Scientist: My target is a 4'-phosphopantetheinyl transferase superfamily protein from Eubacteriales: MIVYIYDGKEHKGKAGEELLRKALKDYSGNAYTGIVIKREKYGKPYFENIPVQFSISHSGQIWVCLMADFNVGIDIQFYKNLKYEKIAERFFTENEIEYIHQKGIDGFFQVWTRKEAYVKYTGNGFANEGFSDFSVVSKEGNNYFLKKTIGEAYFQELDLPSDKCDFITKSKLVGVTCSRVKEFINIKILGNEGER

The starting design is an 88-residue minibinder: SNEEYEVTEEELEDRMFLLKLIAKEYGVDLKKVIEIFKIYFKAYAGGSVDALSDDQKRELNDFIEKYKNNPALIYAIIMRALRGVLSQ

Modelled complex:
Amino acid sequence: MIVYIYDGKEHKGKAGEELLRKALKDYSGNAYTGIVIKREKYGKPYFENIPVQFSISHSGQIWVCLMADFNVGIDIQFYKNLKYEKIAERFFTENEIEYIHQKGIDGFFQVWTRKEAYVKYTGNGFANEGFSDFSVVSKEGNNYFLKKTIGEAYFQELDLPSDKCDFITKSKLVGVTCSRVKEFINIKILGNEGER
Amino acid sequence: SNEEYEVTEEELEDRMFLLKLIAKEYGVDLKKVIEIFKIYFKAYAGGSVDALSDDQKRELNDFIEKYKNNPALIYAIIMRALRGVLSQ
Repeated sequence: MIVYIYDGKEHKGKAGEELLRKALKDYSGNAYTGIVIKREKYGKPYFENIPVQFSISHSGQIWVCLMADFNVGIDIQFYKNLKYEKIAERFFTENEIEYIHQKGIDGFFQVWTRKEAYVKYTGNGFANEGFSDFSVVSKEGNNYFLKKTIGEAYFQELDLPSDKCDFITKSKLVGVTCSRVKEFINIKILGNEGER
Repeated sequence: SNEEYEVTEEELEDRMFLLKLIAKEYGVDLKKVIEIFKIYFKAYAGGSVDALSDDQKRELNDFIEKYKNNPALIYAIIMRALRGVLSQ
């Protein structure tokens, strides 16, 4: 599976669709013409009549698209200064809340990105997506661990380019994939207008 | 400034599909859903309700009181706002 990265202000709406088409062109070796993008019931985009699955995430200027031949979800997130403990108490499971108490803000974004990636993987990301209905943290004795799997899906952490973190004043960027198949993640950077 | 924590037009466009679905699902006017989304977005982006004007606080409190028996609606709007802030 391949993660495409674009660093640029214009990555939403029609610009995002252009990036998505560029990514599919690279992924498939130009195998498809007349590409139609539709949305599922809860807004997840897909290619009509094309057997390529994808998931999109953006944070700040960074846009990513994960492509594979199987169901996938991706989430990237720059760290934000939020009341993350209150957010966790409102939306997360007890195991996740305890993990975050132990790990602080790092634990919050580890849990958040996994929950987002999983929900994108399932396509059930409606407004009340039941973040409290599943856990990405397991308890073993008195210790709390990030799950490597959820159901039949695998979590993988992204090795994101560190030079992208310098765009947003010392902010960390974390990323997670959720996929039906555990497969090597190849990372490719989409260029500006010069990349074909 | 008052615009420092405002939702951008691009951010609103990214969220519009699900805001429309919320309005339809709960039978609430779309303009009202958008207004409350913008208020929660500003509150989360600014770190607290102190980022809100007195009119915005009043509008939010009136909405919460009106729909207090439908917490799923309020939760849905908050989650859209929070995801919007985190995507910045």

How does it sit?

Colleague: All structures and outcomes here are computed, so they are plausible but unmeasured predictions. On binder helix 4, Tyr75, Ile78, Met79, Leu82 and Leu86 cover a hydrophobic patch that includes target Phe91 and Trp112, while binder Arg83 pairs with target Glu116. Helix 1 lies against target Lys12, Tyr42, Gly43 and Phe126. Each trial is built on and compared with the template, the best design so far.

Scientist: F17S replaces a helix 1 phenylalanine resting on target Gly43. Is the variant a stronger binder?

Colleague: No, it is predicted to be equivalent, so the template stays. Ser17 makes no lasting contact, which suggests the ring contributes little.

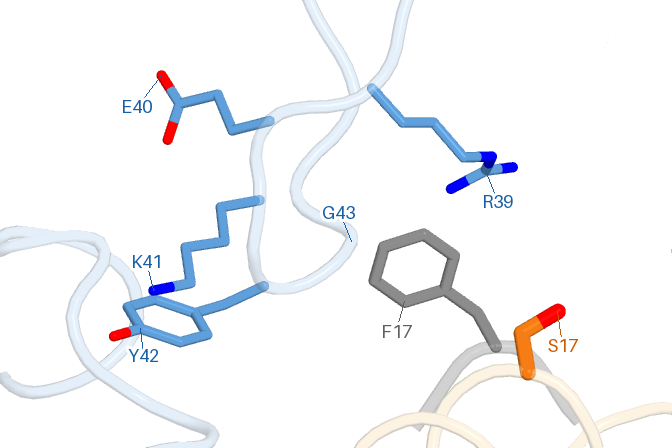
F17S near target Tyr42 and Gly43, with the old side chain gray, the new one orange and target residues blue. Here and below, any dashes link polar atoms that lie close in one sampled model; the discussion ignores those that don't recur across predictions.

Scientist: Binder Glu25 grazes target Phe126, and binder Ser87 shares a backbone hydrogen bond with target Gly60. Would ordering E25I with S87E give me a better binder?

Colleague: No, a far worse one is predicted, and both are dropped. The variant has no reliable pose, so contacts cannot show which substitution is responsible.

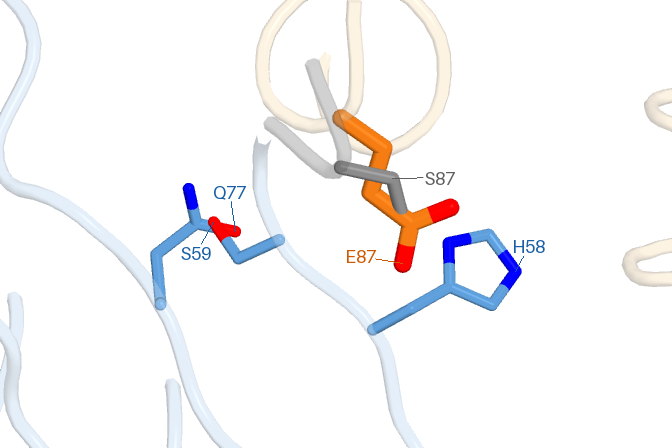
S87E near target His58, Ser59 and Gln77.

Scientist: On helix 4, Ala76 has no steady contact, while the binder's terminal Gln88 hydrogen-bonds through its backbone to target Lys80. Does A76V with Q88G bind more tightly or more loosely?

Colleague: Far more loosely in the prediction, so neither is kept. Again the pose is uncertain. Valine suits helices less than alanine, and glycine adds flexibility, so either might contribute.

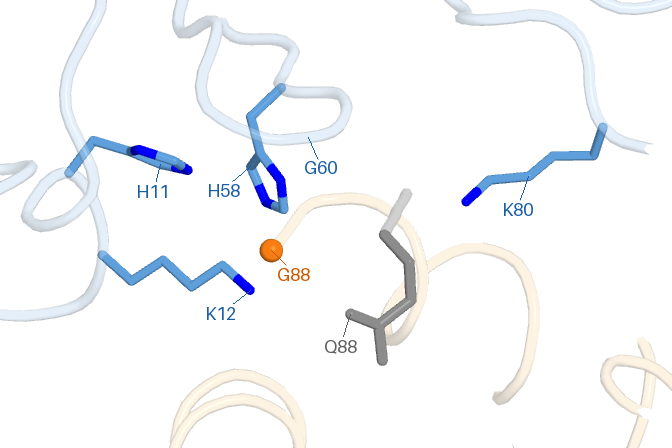
Q88G, laid onto the template's pose, near target Gly60 and Lys80.

Scientist: Could Q88K alone, at that same contact with target Lys80, cost the binder some grip?

Colleague: No, the modelled grip stays as before, as does the template. Lys88 keeps the bond, which as a backbone contact probably has no need for glutamine.

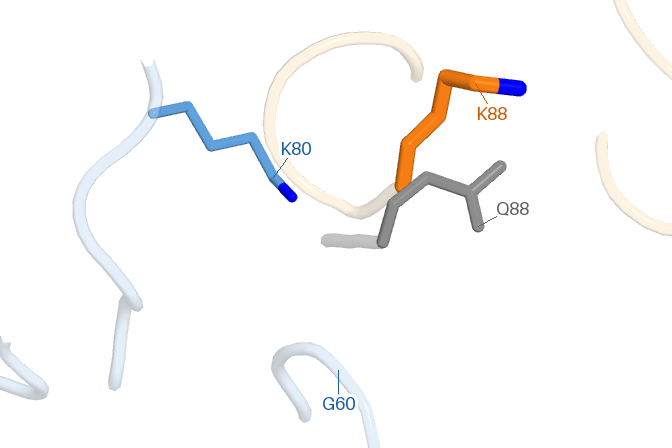
Q88K near target Gly60 and Lys80.

Scientist: On helix 1, Glu11 forms a salt bridge with target Lys12. Is E11D stronger?

Colleague: No, it is computed to be equivalent and is not kept. Asp11 makes the same bridge, so the shorter acid apparently reaches well enough.

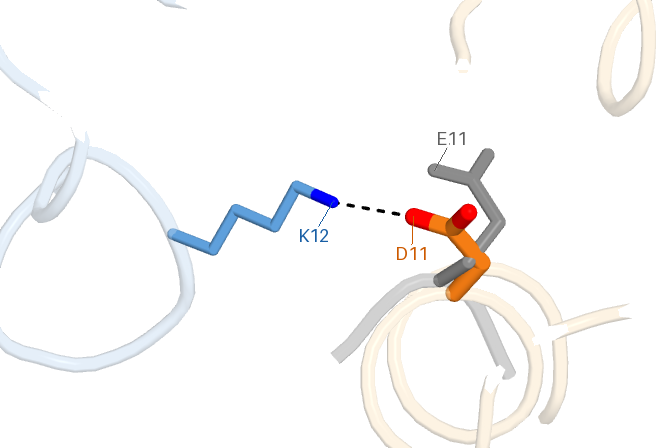
E11D beside target Lys12.

Scientist: E25K and Q88R change the binder residues that skim target Phe126 and bond to target Lys80. Would ordering the pair give me a better binder?

Colleague: Yes, a better one is predicted, and it becomes the template. Binder Lys25 packs against target Phe126, while Arg88 keeps its bond and adds a backbone hydrogen bond with target Gly60. Lysine's long hydrocarbon stem may suit the ring, but either substitution could supply the gain.

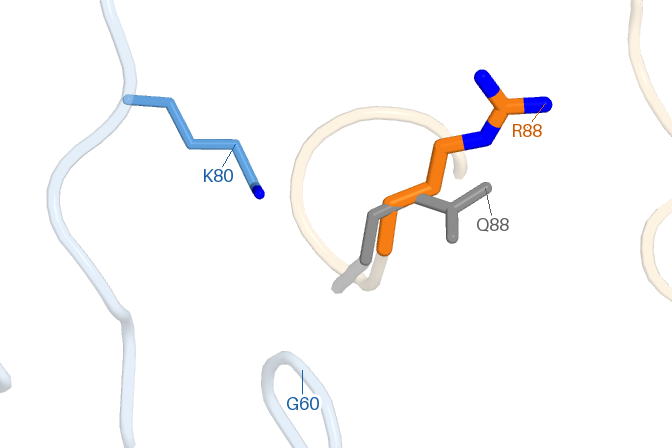
Q88R near target Gly60 and Lys80.

Scientist: On helix 4, Met79 touches target Phe91, Trp112 and Phe131. Binder Leu86 touches target Gln77, Leu82 and Trp112. Does M79L with L86Y bind more tightly or more loosely?

Colleague: Far more loosely, as modelled, so both are rejected. Leu79 keeps the same partners, while Tyr86 trades packing against target Gln77 for Lys80, retaining its backbone bond to Gln77. The pose shifts and contacts rearrange as far away as binder Asp14, which loses its bridge to target Lys12. This patch may be sensitive to side-chain shape, though neither substitution is isolated.

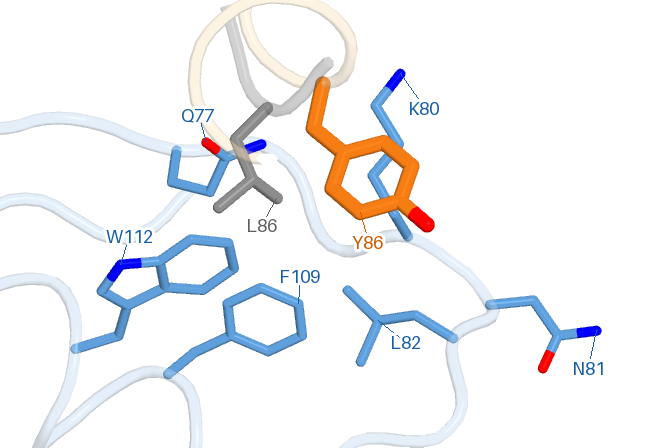
L86Y among target Gln77, Lys80, Leu82 and Trp112.

Scientist: On helix 1, Phe17 meets target Gly43, and Ile22 meets target Phe126. Could F17N with I22V cost some grip?

Colleague: No, the predicted grip is unchanged, and the template stands. Asn17 loses its contact, while Val22 still reaches the ring. Elsewhere, binder Met79 gains target Asn128, and binder Tyr75 loses target Gly130 and Phe131. Phe17 again looks dispensable.

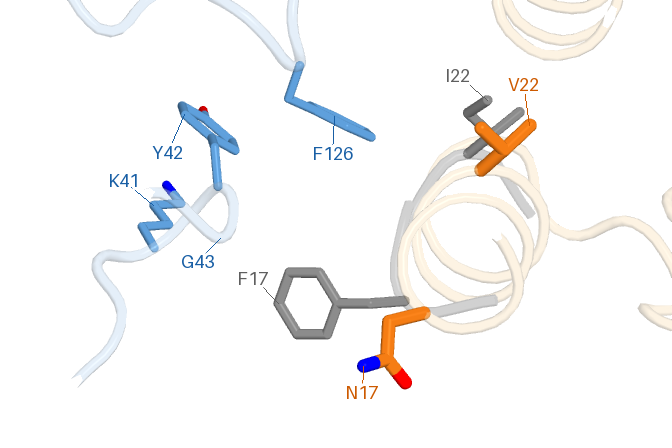
F17N and I22V near target Tyr42, Gly43 and Phe126.

Scientist: Arg80 on helix 4 only brushes target Gly125. Is R80Q a stronger binder?

Colleague: Yes, it is predicted to be far stronger and becomes the template. Gln80 has no stable contact, and the only addition is distant binder Glu10 leaning on target Lys12. The contacts do not explain so large a gain.

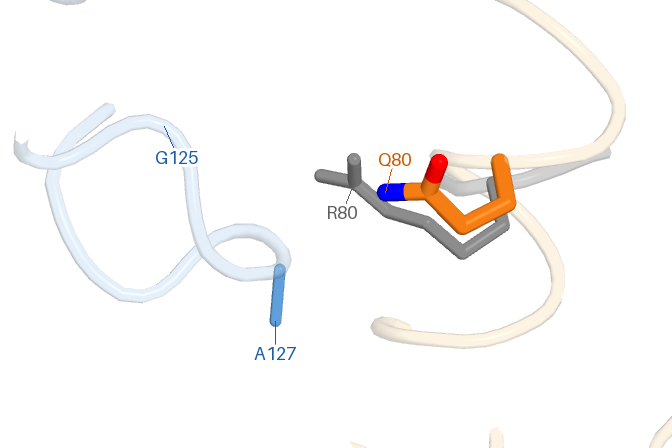
R80Q near target Gly125 and Ala127.

Scientist: Binder Leu18 lightly touches target Tyr42 and Phe126, and binder Tyr75 now just grazes target Arg90 and Phe91. Would ordering L18Q with Y75D give me a better binder?

Colleague: Yes, a better one is expected, and both enter the template. Gln18 hydrogen-bonds to the backbone of target Tyr42. Asp75 forms a salt bridge with target Arg90 and rests against Phe91, although binder Tyr44 loses target Ile87. Replacing marginal contacts with defined polar ones may help, but the credit belongs to the pair.

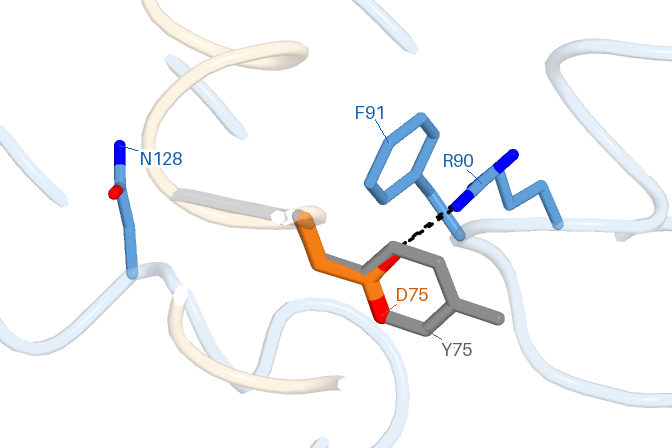
Y75D near target Arg90 and Phe91.

Scientist: Q18K replaces that glutamine bonded to target Tyr42. Is binding tighter or looser?

Colleague: Neither; computed binding is about the same, so Gln18 stays. Lys18 bonds to the backbones of target Tyr42 and Gly125, and the extra partner seems to add little.

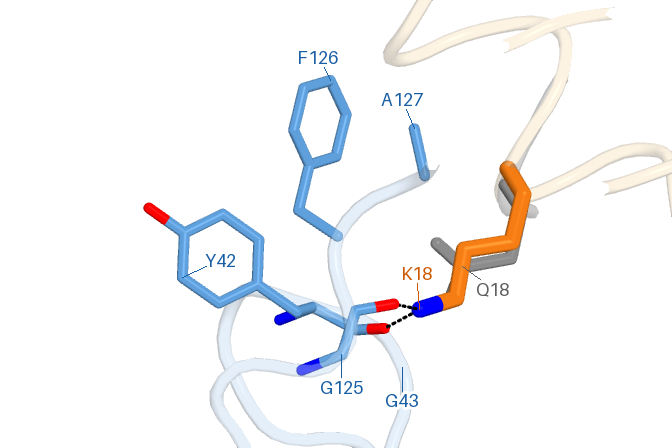
Q18K near target Tyr42 and Gly125.

Scientist: Could Q18V, at the same contact with target Tyr42, cost some grip?

Colleague: No, the predicted grip holds level, and the template is unchanged. Val18 gives up the hydrogen bond and lies against target Phe126. Either packing compensates or the bond matters little.

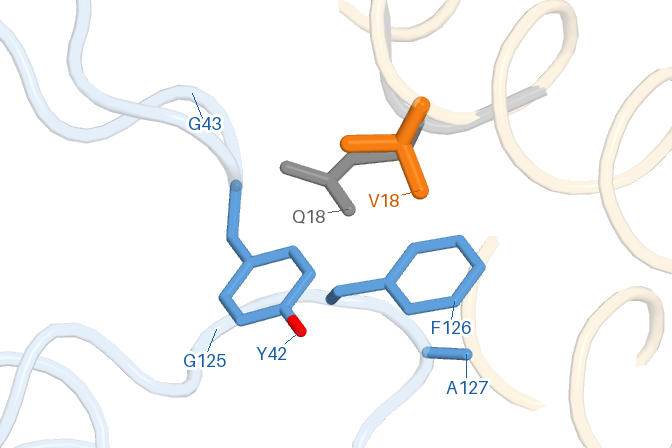
Q18V near target Tyr42 and Phe126.

Scientist: On helix 1, Glu10 leans on target Lys12, and Tyr26 skims target Glu129. Is E10F with Y26R stronger?

Colleague: No, it is modelled as equivalent, and neither is kept. Phe10 still meets target Lys12, so that contact seems not to need an acid. Arg26 finds no steady partner despite the nearby negative charge.

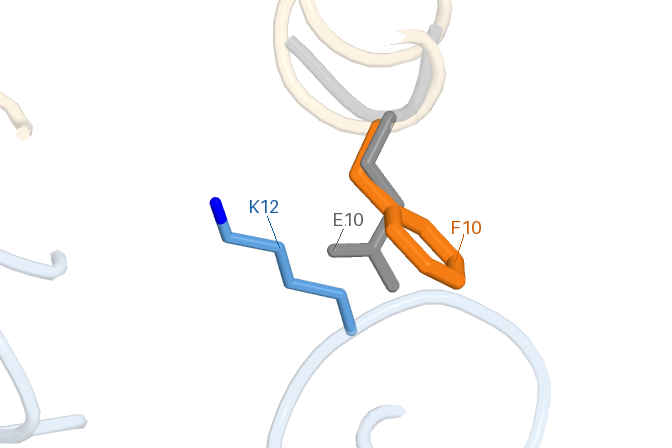
E10F beside target Lys12.

Scientist: Binder Gln18 bonds to target Tyr42, and binder Lys25 now both touches target Phe126 and bridges to Glu129. Would ordering Q18Y with K25I give me a better binder?

Colleague: No, an equivalent one is predicted, so the template stays. Tyr18 hydrogen-bonds to target Arg39 and packs against Gly43 and Phe126, while Ile25 loses contact. These effects may offset each other. Tolerance of Ile25 here also casts suspicion on S87E in the earlier pair, though the backgrounds differ.

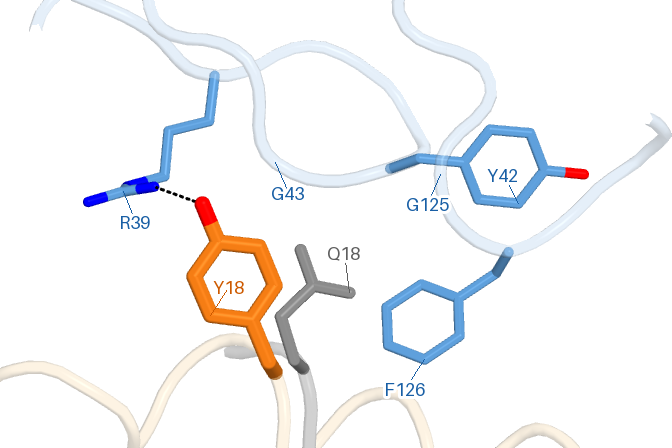
Q18Y near target Arg39, Gly43 and Phe126.

Scientist: Asp14 on helix 1 packs and forms a salt bridge with target Lys12. Does D14E bind more tightly or more loosely?

Colleague: Neither; it is expected to bind about as well, and Asp14 remains. The longer Glu14 switches to packing and hydrogen bonding with target His58, apparently an even trade.

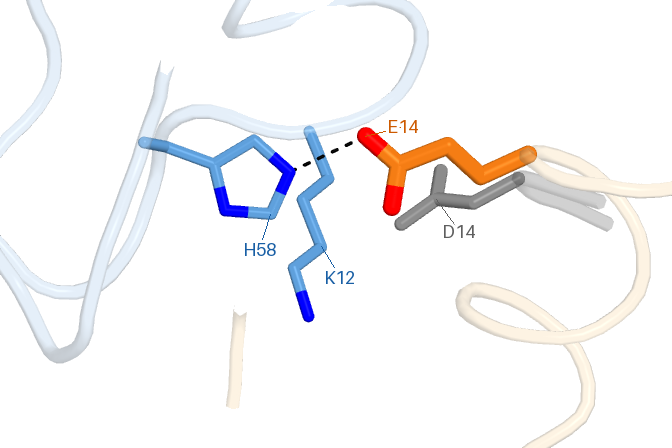
D14E near target Lys12 and His58.

Scientist: Could D14E with Q18S, at the contacts with target Lys12 and Tyr42, cost some grip?

Colleague: No, the computed grip is as before, and neither is adopted. Glu14 again meets target His58, Ser18 has no lasting contact, and binder Leu86 loses target Phe109. Since D14E alone is neutral, the hydrogen bond from Gln18 appears optional.

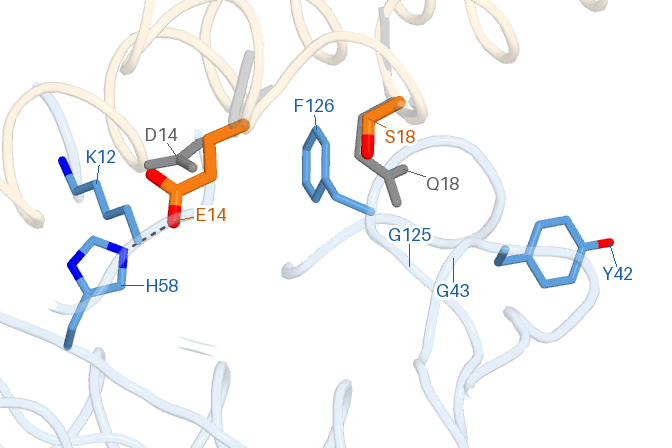
D14E and Q18S near target Lys12, Tyr42 and His58.

Scientist: Binder Ile22 rests on target Phe126, while binder Ala76 has no regular partner. Is I22Y with A76H stronger?

Colleague: No, equivalent by prediction, so the template stands. Tyr22 keeps the packing, and His76 only brushes target Phe126 and Ala127. There seems to be room for larger side chains, with little reward.

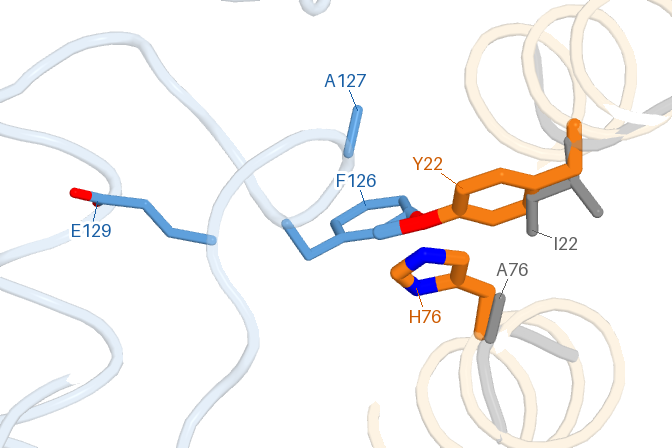
I22Y and A76H near target Phe126, Ala127 and Glu129.

Scientist: Which design is best overall?

Colleague: The template carrying L18Q, E25K, Y75D, R80Q and Q88R: SNEEYEVTEEELEDRMFQLKLIAKKYGVDLKKVIEIFKIYFKAYAGGSVDALSDDQKRELNDFIEKYKNNPALIDAIIMQALRGVLSR

It is predicted to bind far better than the start, with a confidently modelled interface.

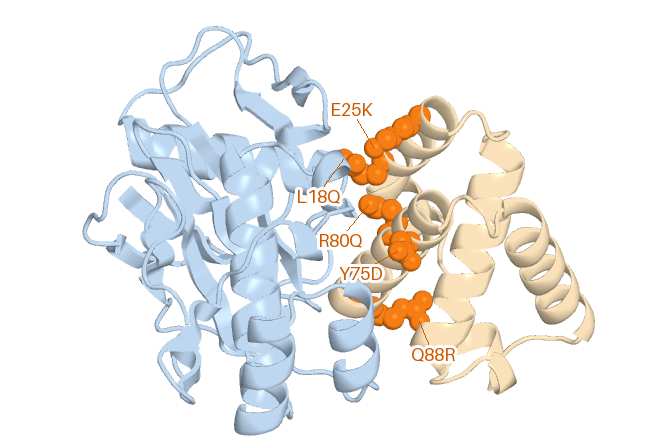
The final complex, with the target pale blue, the binder pale orange and side chains that differ from the start as orange spheres.

Scientist: What does this target want from a binder?

Colleague: The predictions favor a hydrophobic face on helix 4, with Ile78, Met79, Leu82 and Leu86 covering the patch around target Phe91 and Trp112. Complementary charges flank it: binder Arg83 for target Glu116, and binder Asp75 for target Arg90. The backbone of binder residues 86 to 88 bonds to target Gln77, Gly60 and Lys80. Glutamine is strongly favored over arginine at binder position 80, the one gain traced to a single substitution.

Helix 1 looks more forgiving. The best design sets Asp14 against target Lys12, and Leu21, Ile22 and Lys25 around target Phe126, with Lys25 also reaching target Glu129. Either acid serves at binder position 14, and positions 17, 18 and 22 accept varied side chains.

The predictions disfavor M79L with L86Y, E25I with S87E, and A76V with Q88G. Each pair alters one of the binder's last three residues, so although no single substitution is proven responsible, the cautious choice is to keep Leu86, Ser87 and a long polar side chain at position 88.